Biochemist: The target is a bacterial MTTase N-terminal domain-containing protein, possibly just one domain of it: MGRVMGKVFIQTYGCQMNEYDTDKMFELLGTQNYTPASTMDEADLVLLNTCSVRDKAEQKVYSELGRMRRLKKQNPNVKIGVGGCVAQQEGVKILKRAENVDFVFGTDNLLNFLRF

The starting design is a 76-residue minibinder: DEEEKDRLLAMIFEMVFLIEFILERLGEPASPEFRELRAEARRMLRNGASEDAYRELAERTSAFARELRRRLERAQ

The two are predicted to dock like this:
Amino acid sequence: MGRVMGKVFIQTYGCQMNEYDTDKMFELLGTQNYTPASTMDEADLVLLNTCSVRDKAEQKVYSELGRMRRLKKQNPNVKIGVGGCVAQQEGVKILKRAENVDFVFGTDNLLNFLRF
Amino acid sequence: DEEEKDRLLAMIFEMVFLIEFILERLGEPASPEFRELRAEARRMLRNGASEDAYRELAERTSAFARELRRRLERAQ
């Protein structure tokens, strides 16, 4: 099997509590040959890590997802995921409202699955 | 219950991503079976479904993902 290389961009919204989870996601994705992307434009995987159920934080996520529509035009294979506290409680709304979102994830569930 | 349906649907889409992630790592195209699972998930997102239908699809996607994960582990 040939080596598969990828680039991941993680953007955190809401609060700084998610830094540990972000660091862990980078670590586990690194074991699968994903390295940090400098910009969203070069990423093969974009993860939005949300902290809060507050309306203002959710609105910022939707605004950013709207701006991300160009990413799918530039790279049809890019995957966009939304995780964190708001995704666990509101995930279906995100999937229904933002057609460019490929999945929502619970941070613990994703971390556990990525551990090979 | 709507909360359980939402939980199951979120799980389905997370598993669909994980399957795609693993297929990319294996260098394999999506099988007809997986393409149908993915299409079914998107139809359920748009149209809704019974809780039993969500549960059945969640079980199918999880089983598919676990088998592919075992294949990736053996290949590494």

Where do they meet?

Structural biologist: Binder helix 1 lies across a hydrophobic surface that includes target L95, F103, F113 and L114, with polar contacts to target K79 and Q32. Helix 2 reaches target L95 and K96, and helix 3 meets the target's C-terminal end. All structures and binding outcomes here are computed from modelled interfaces, not measured.

Biochemist: Each trial is compared with the template, the best design so far. What does F21I/R25K/R42V do?

Structural biologist: Predicted binding is far weaker. In the template, binder F21 rests against target L29, Q32, Y34 and L114, binder R25 hydrogen-bonds to target Q32, and binder R42 grazes target D102. The variant cannot be placed reliably, and no single replacement can be blamed.

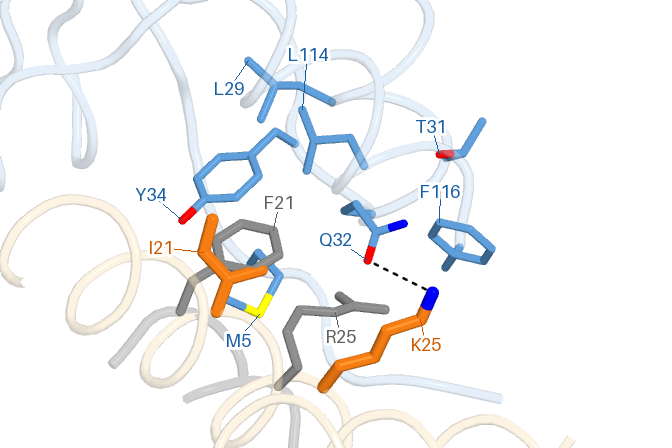
R25K and F21I near target L29, Q32, Y34 and L114, with old side chains gray, new ones orange and target residues blue. In every panel, a dashed line is a polar contact in that particular model; the discussion ignores those that don't recur across predictions.

Biochemist: What about V16L, in helix 1?

Structural biologist: It underperforms in silico. Neither valine nor leucine holds a steady target contact. Binder R38 comes close to the similarly charged target K79, but the contacts offer no firm explanation.

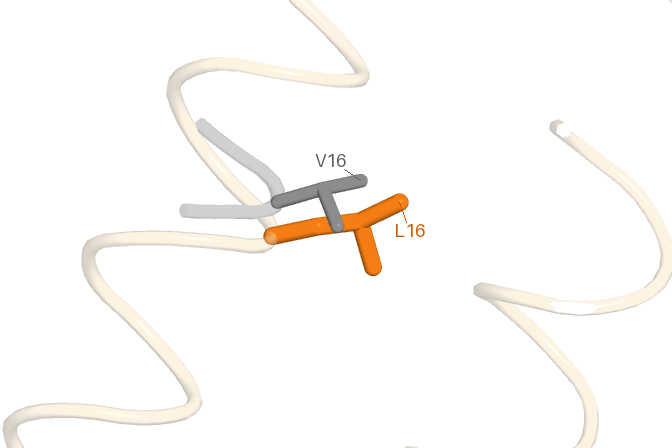
V16L, with no target residue near enough to draw.

Biochemist: And A10V/L26I/R69W?

Structural biologist: It is predicted to bind far worse. In helix 3, tryptophan lies against target F113, L114 and F116 but gives up arginine's hydrogen bonds to the backbone of target F113 and R115. Binder V10 gains packing with target G91 and V104, while position 26 stays out of contact. The lost bonds may matter, though this trial doesn't isolate them.

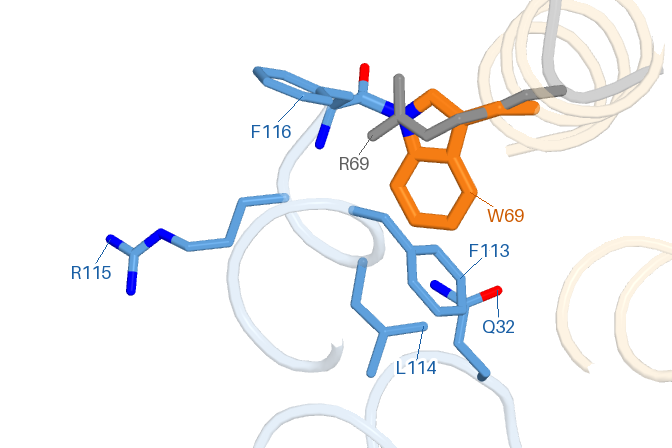
R69W beside target F113, L114, R115 and F116.

Biochemist: How does F21M fare?

Structural biologist: Predicted affinity is lower. Methionine keeps the contacts with target Q32, Y34 and L114 but loses L29, and binder L72 leaves target F116. In this template, the aromatic ring probably fills the space better.

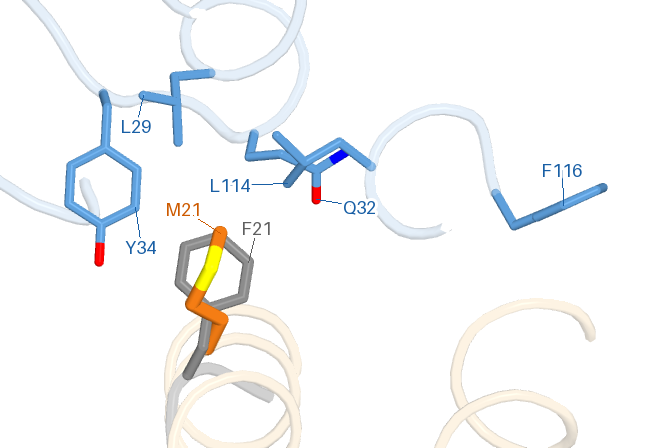
F21M among target L29, Q32, Y34 and L114.

Biochemist: What happens with L45P/A65D?

Structural biologist: The pair is predicted to be very harmful. Binder L45, in helix 2, contacts target L95 and K96; proline keeps only K96, and the binder shifts. Proline also tends to disrupt helices. Position 65, in helix 3, has no lasting contact either way, although its new charge could contribute.

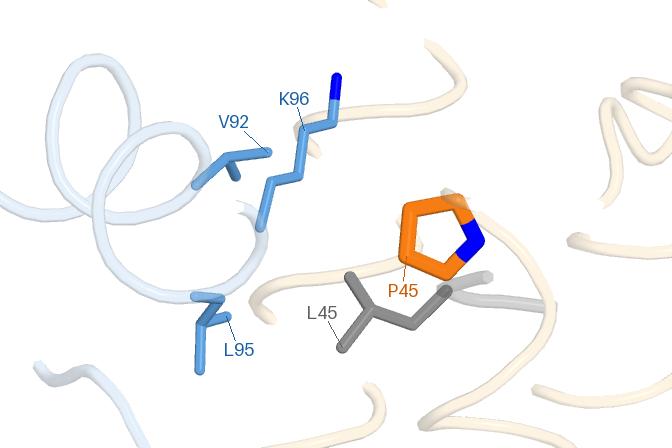
L45P near target V92, L95 and K96.

Biochemist: And E20L?

Structural biologist: Predicted binding is much weaker, and no dependable bound arrangement emerges. Binder E20 forms a salt bridge with target K79, which leucine cannot do. That suggests this spot on helix 1 needs its negative charge.

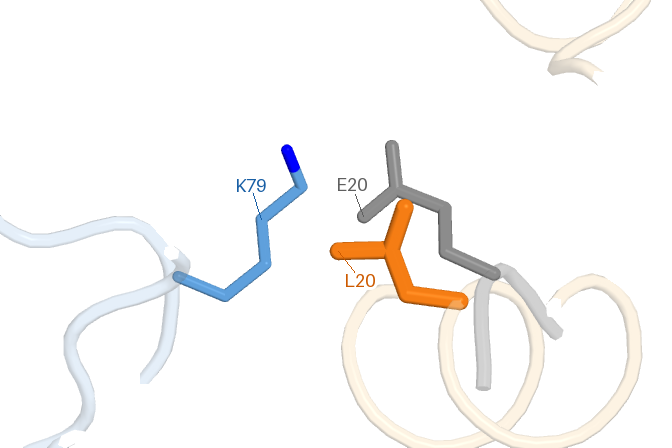
E20L beside target K79.

Biochemist: What does E2Q do?

Structural biologist: It outperforms the template in silico and is carried forward. It removes a negative charge near the start of helix 1, but neither residue steadily touches the target. Binder R25 also loses its packing against target Q32, so the contacts don't explain the gain.

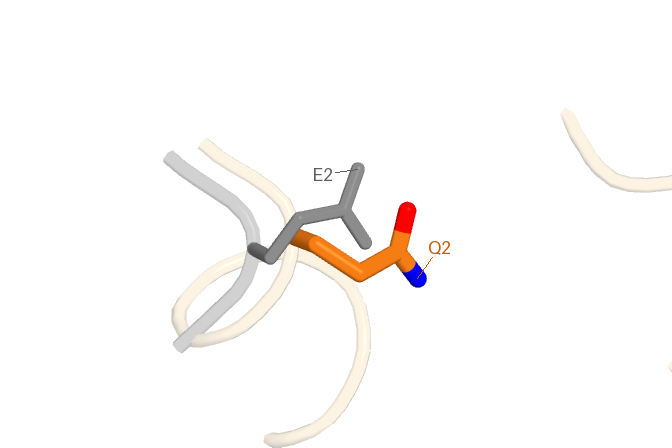
E2Q, with no target residue within drawing distance.

Biochemist: How about E14Q/F21M?

Structural biologist: Predicted affinity is higher, and both replacements join the template. Binder E14 lay against target F105; glutamine, whose amide can donate a hydrogen bond, bonds to the backbone of target V104 and touches F113. Binder M21 keeps target Q32 and L114 but loses L29 and Y34. The binder shifts, bringing its M15 and F17 onto target F113 in place of its L18 and I22. Since F21M alone underperformed earlier, Q14 is the likelier source of the gain, though it is never tested alone.

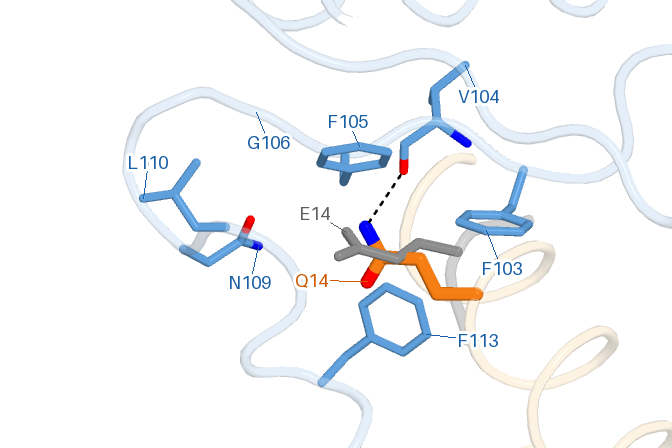
E14Q near target V104, F105 and F113.

Biochemist: And S62F, in helix 3?

Structural biologist: It is predicted to be harmless but no help, so serine stays. Both residues touch target F116, and the variant loses binder R66's contact with that ring, perhaps trading one interaction for another.

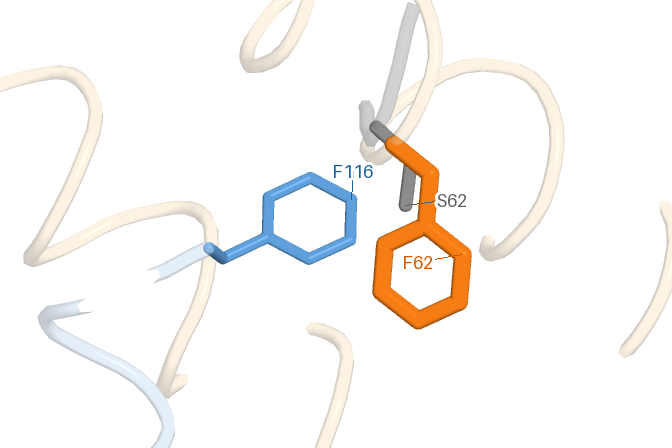
S62F beside target F116.

Biochemist: What comes of Q14E/F17L/R42V?

Structural biologist: It underperforms badly in silico, with no trustworthy placement. The replacements remove the side chains that hydrogen-bond to the backbone of target V104 and V101. They also shrink binder F17, which nestles among target L45, K79, F103, F113 and L114. Any of these changes could matter.

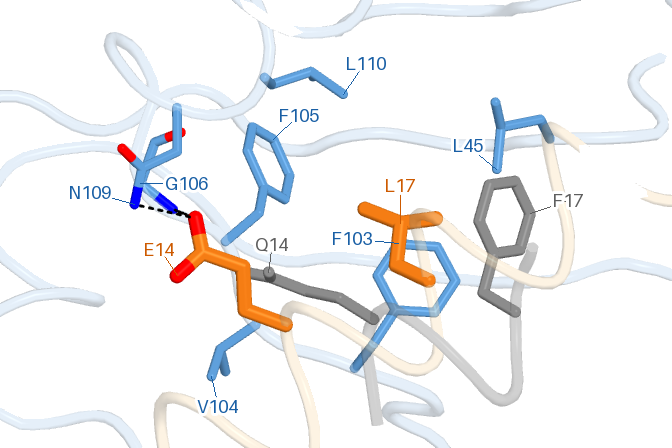
F17L and Q14E near target L45, F103, V104 and F105.

Biochemist: What about E20D?

Structural biologist: Predicted binding is about the same, and the template keeps E20. Aspartate preserves the salt bridge to target K79 and also packs against it. Taken with E20L, this suggests that charge matters more here than length.

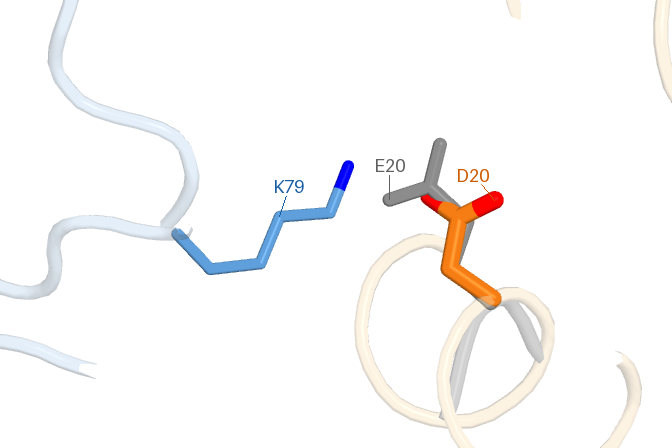
E20D beside target K79.

Biochemist: And L18Q/L45A/R66F?

Structural biologist: That design is predicted to bind worse. Binder position 18 trades packing against target F116 for contact with F113, including a hydrogen bond to its backbone. Binder A45 loses target L95 and only brushes K96, while binder F66 lacks arginine's contact with target F116. Lost packing is a plausible cause, but the whole binder also moves.

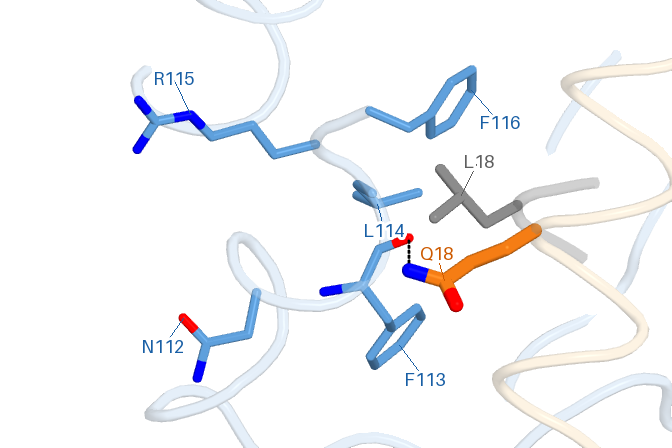
L18Q near target F113, L114 and F116.

Biochemist: How does R25Q do?

Structural biologist: Predicted affinity is essentially unchanged, so R25 stays. Glutamine still hydrogen-bonds to target Q32 and adds contact with target M5. A neutral polar side chain apparently serves as well as a charged one.

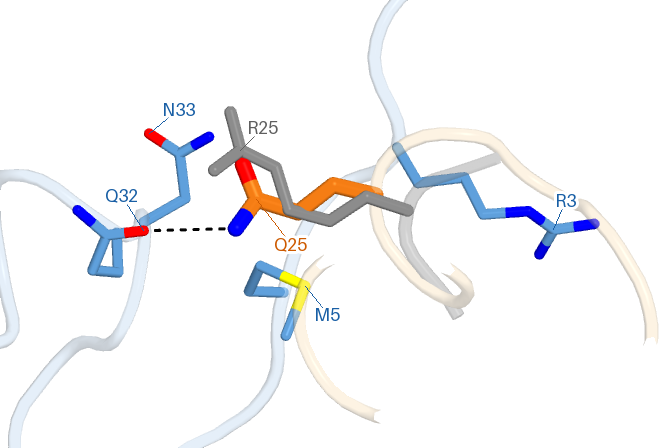
R25Q near target M5 and Q32.

Biochemist: What does L45F/R69M do?

Structural biologist: Predicted binding is far weaker, and the complex cannot be modelled with confidence. Phenylalanine may be too bulky against target L95 and K96, and methionine cannot reproduce binder R69's hydrogen bonds, now made to the backbone of target L114 and F116. The two effects can't be separated.

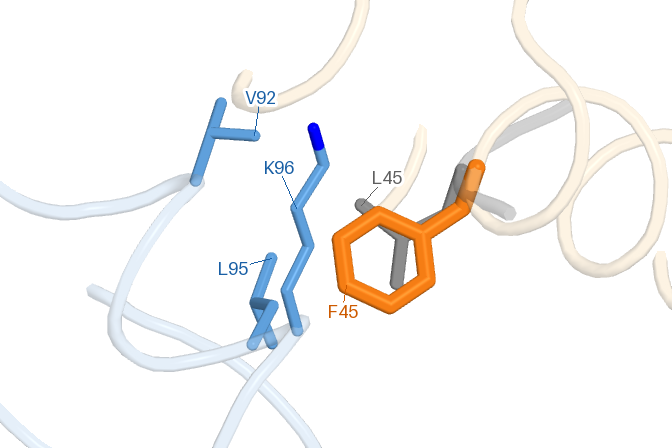
L45F near target V92, L95 and K96.

Biochemist: And F13I/L18V/E24D, all in helix 1?

Structural biologist: It is predicted to bind much worse, which the direct contacts hardly explain. Binder I13 still meets target L95 and F103, binder V18 keeps target F116 and adds F113, and binder D24 retains a salt bridge with target R3. Elsewhere, binder M15 loses target F113, and binder R42 loses its bond to target V101. Isoleucine and valine are beta-branched and may suit the helix poorly.

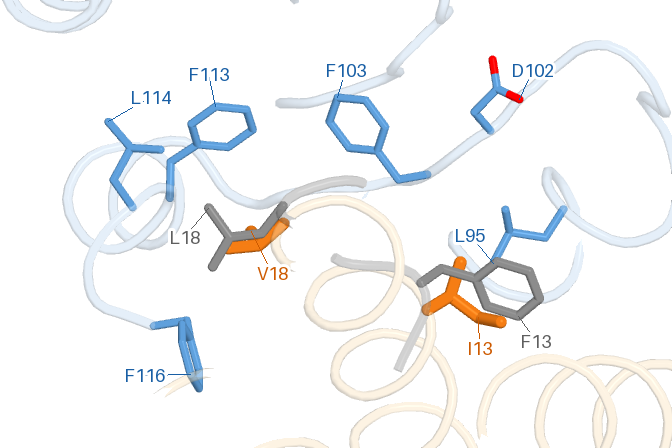
F13I and L18V near target L95, F103, F113 and F116.

Biochemist: What about F17V/L45N?

Structural biologist: It underperforms in silico. Valine keeps target K79, F103 and F113 and adds D102, but no longer reaches the target's L45 or L114. The polar asparagine only skims target L95 and K96. Both replacements plausibly thin the hydrophobic interface, and binder R25 and R42 lose hydrogen bonds too.

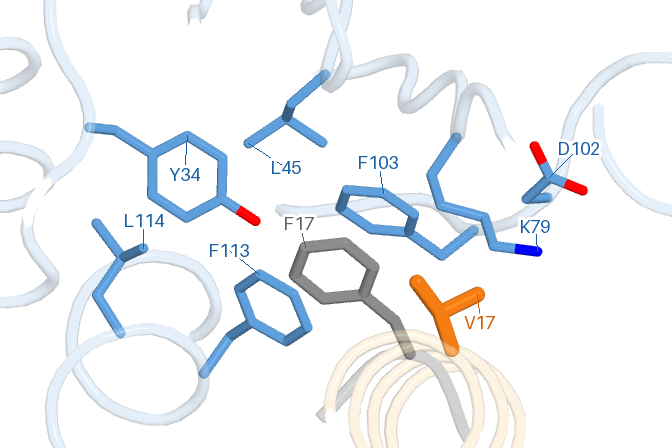
F17V among target L45, K79, F103, F113 and L114.

Biochemist: And L45Y by itself?

Structural biologist: It is predicted to be very harmful, leaving no credible docked structure. Leucine fits against target L95 and K96, where tyrosine's larger, hydroxyl-bearing ring may not. This trial isolates binder position 45, and a preference for a medium-sized aliphatic residue fits every other replacement there.

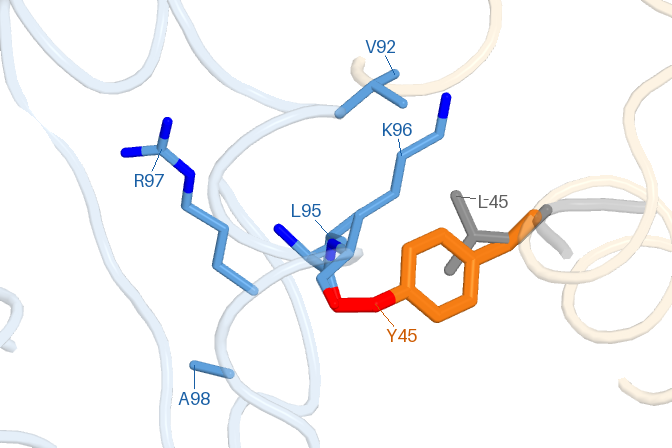
L45Y near target V92, L95 and K96.

Biochemist: How does E20R/R25M fare?

Structural biologist: Predicted affinity is far lower, and the binder's position becomes uncertain. Arginine puts a positive charge where target K79 had an acidic partner, and methionine gives up the side-chain hydrogen bond to target Q32. Repulsion would fit the earlier results at binder position 20, but either replacement may contribute.

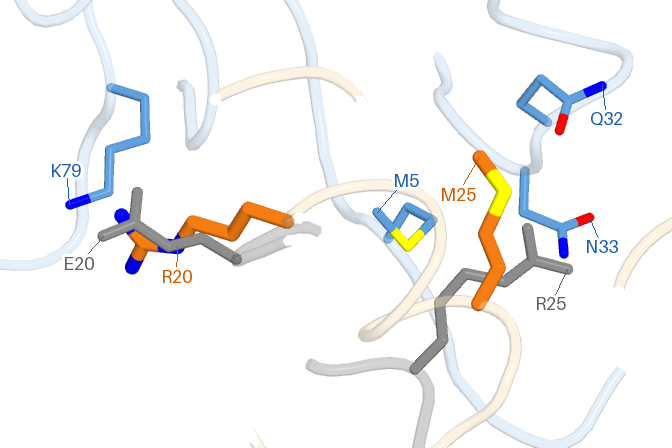
R25M and E20R near target Q32 and K79.

Biochemist: What happens with A10I/E20D/E24R?

Structural biologist: It is predicted to bind better and becomes the template. Where binder A10 just grazed target V104, isoleucine packs against both V92 and V104. Binder D20 holds the salt bridge to target K79, and position 24 switches its salt bridge from target R3 to target D44. E20D alone was neutral, so the added packing or the new charge pairing probably helps, even with binder R38 now near target K79.

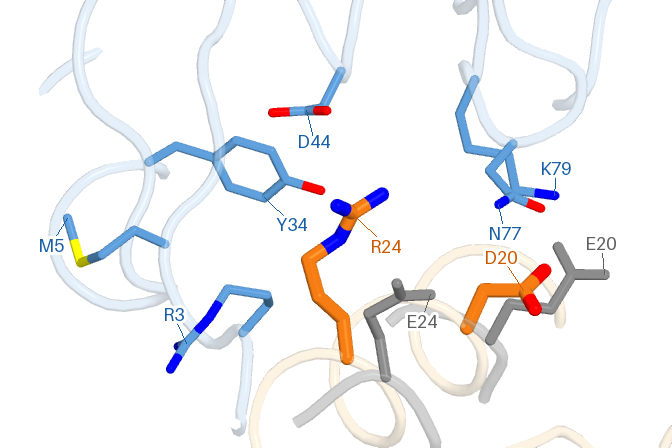
E24R and E20D near target R3, D44 and K79.

Biochemist: Which design is best overall?

Structural biologist: The one carrying E2Q/A10I/E14Q/E20D/F21M/E24R: DQEEKDRLLIMIFQMVFLIDMILRRLGEPASPEFRELRAEARRMLRNGASEDAYRELAERTSAFARELRRRLERAQ

Its interface is modelled with confidence, and its predicted binding is far stronger than the starting design's.

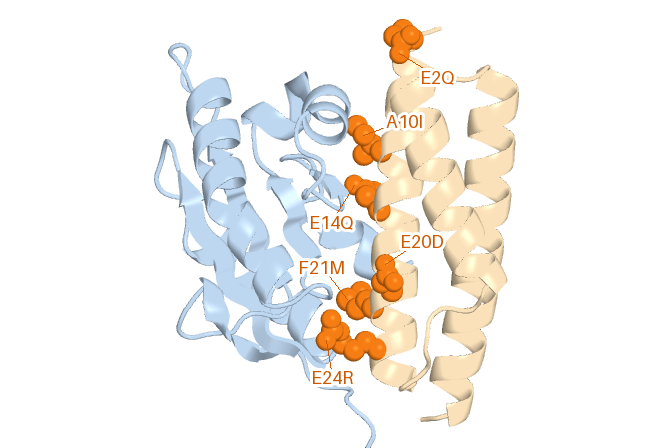
The final complex, with the target pale blue, the binder pale orange and side chains that differ from the start as orange spheres.

Biochemist: So what does this target want from a binder?

Structural biologist: The predictions favor a hydrophobic face on helix 1, where binder I10, F13, M15, F17, L18 and M21 cover target V92, L95, F103, F113, L114 and F116. On helix 2, they favor leucine at position 45, against target L95 and K96.

Around that core, they favor matched polar partners. The clearest is an acid of either length at binder position 20 for target K79, and arginine or glutamine at 25 suits target Q32. Binder R24 pairs with target D44, and binder Q14, R42 and R69 hydrogen-bond to the target's backbone, though their support comes only from combined replacements.

They argue against removing the negative charge at binder position 20 or putting tyrosine at 45. Less directly, they discourage other replacements at 45, shrinking binder F17, and exchanging the backbone-binding arginines for hydrophobic residues.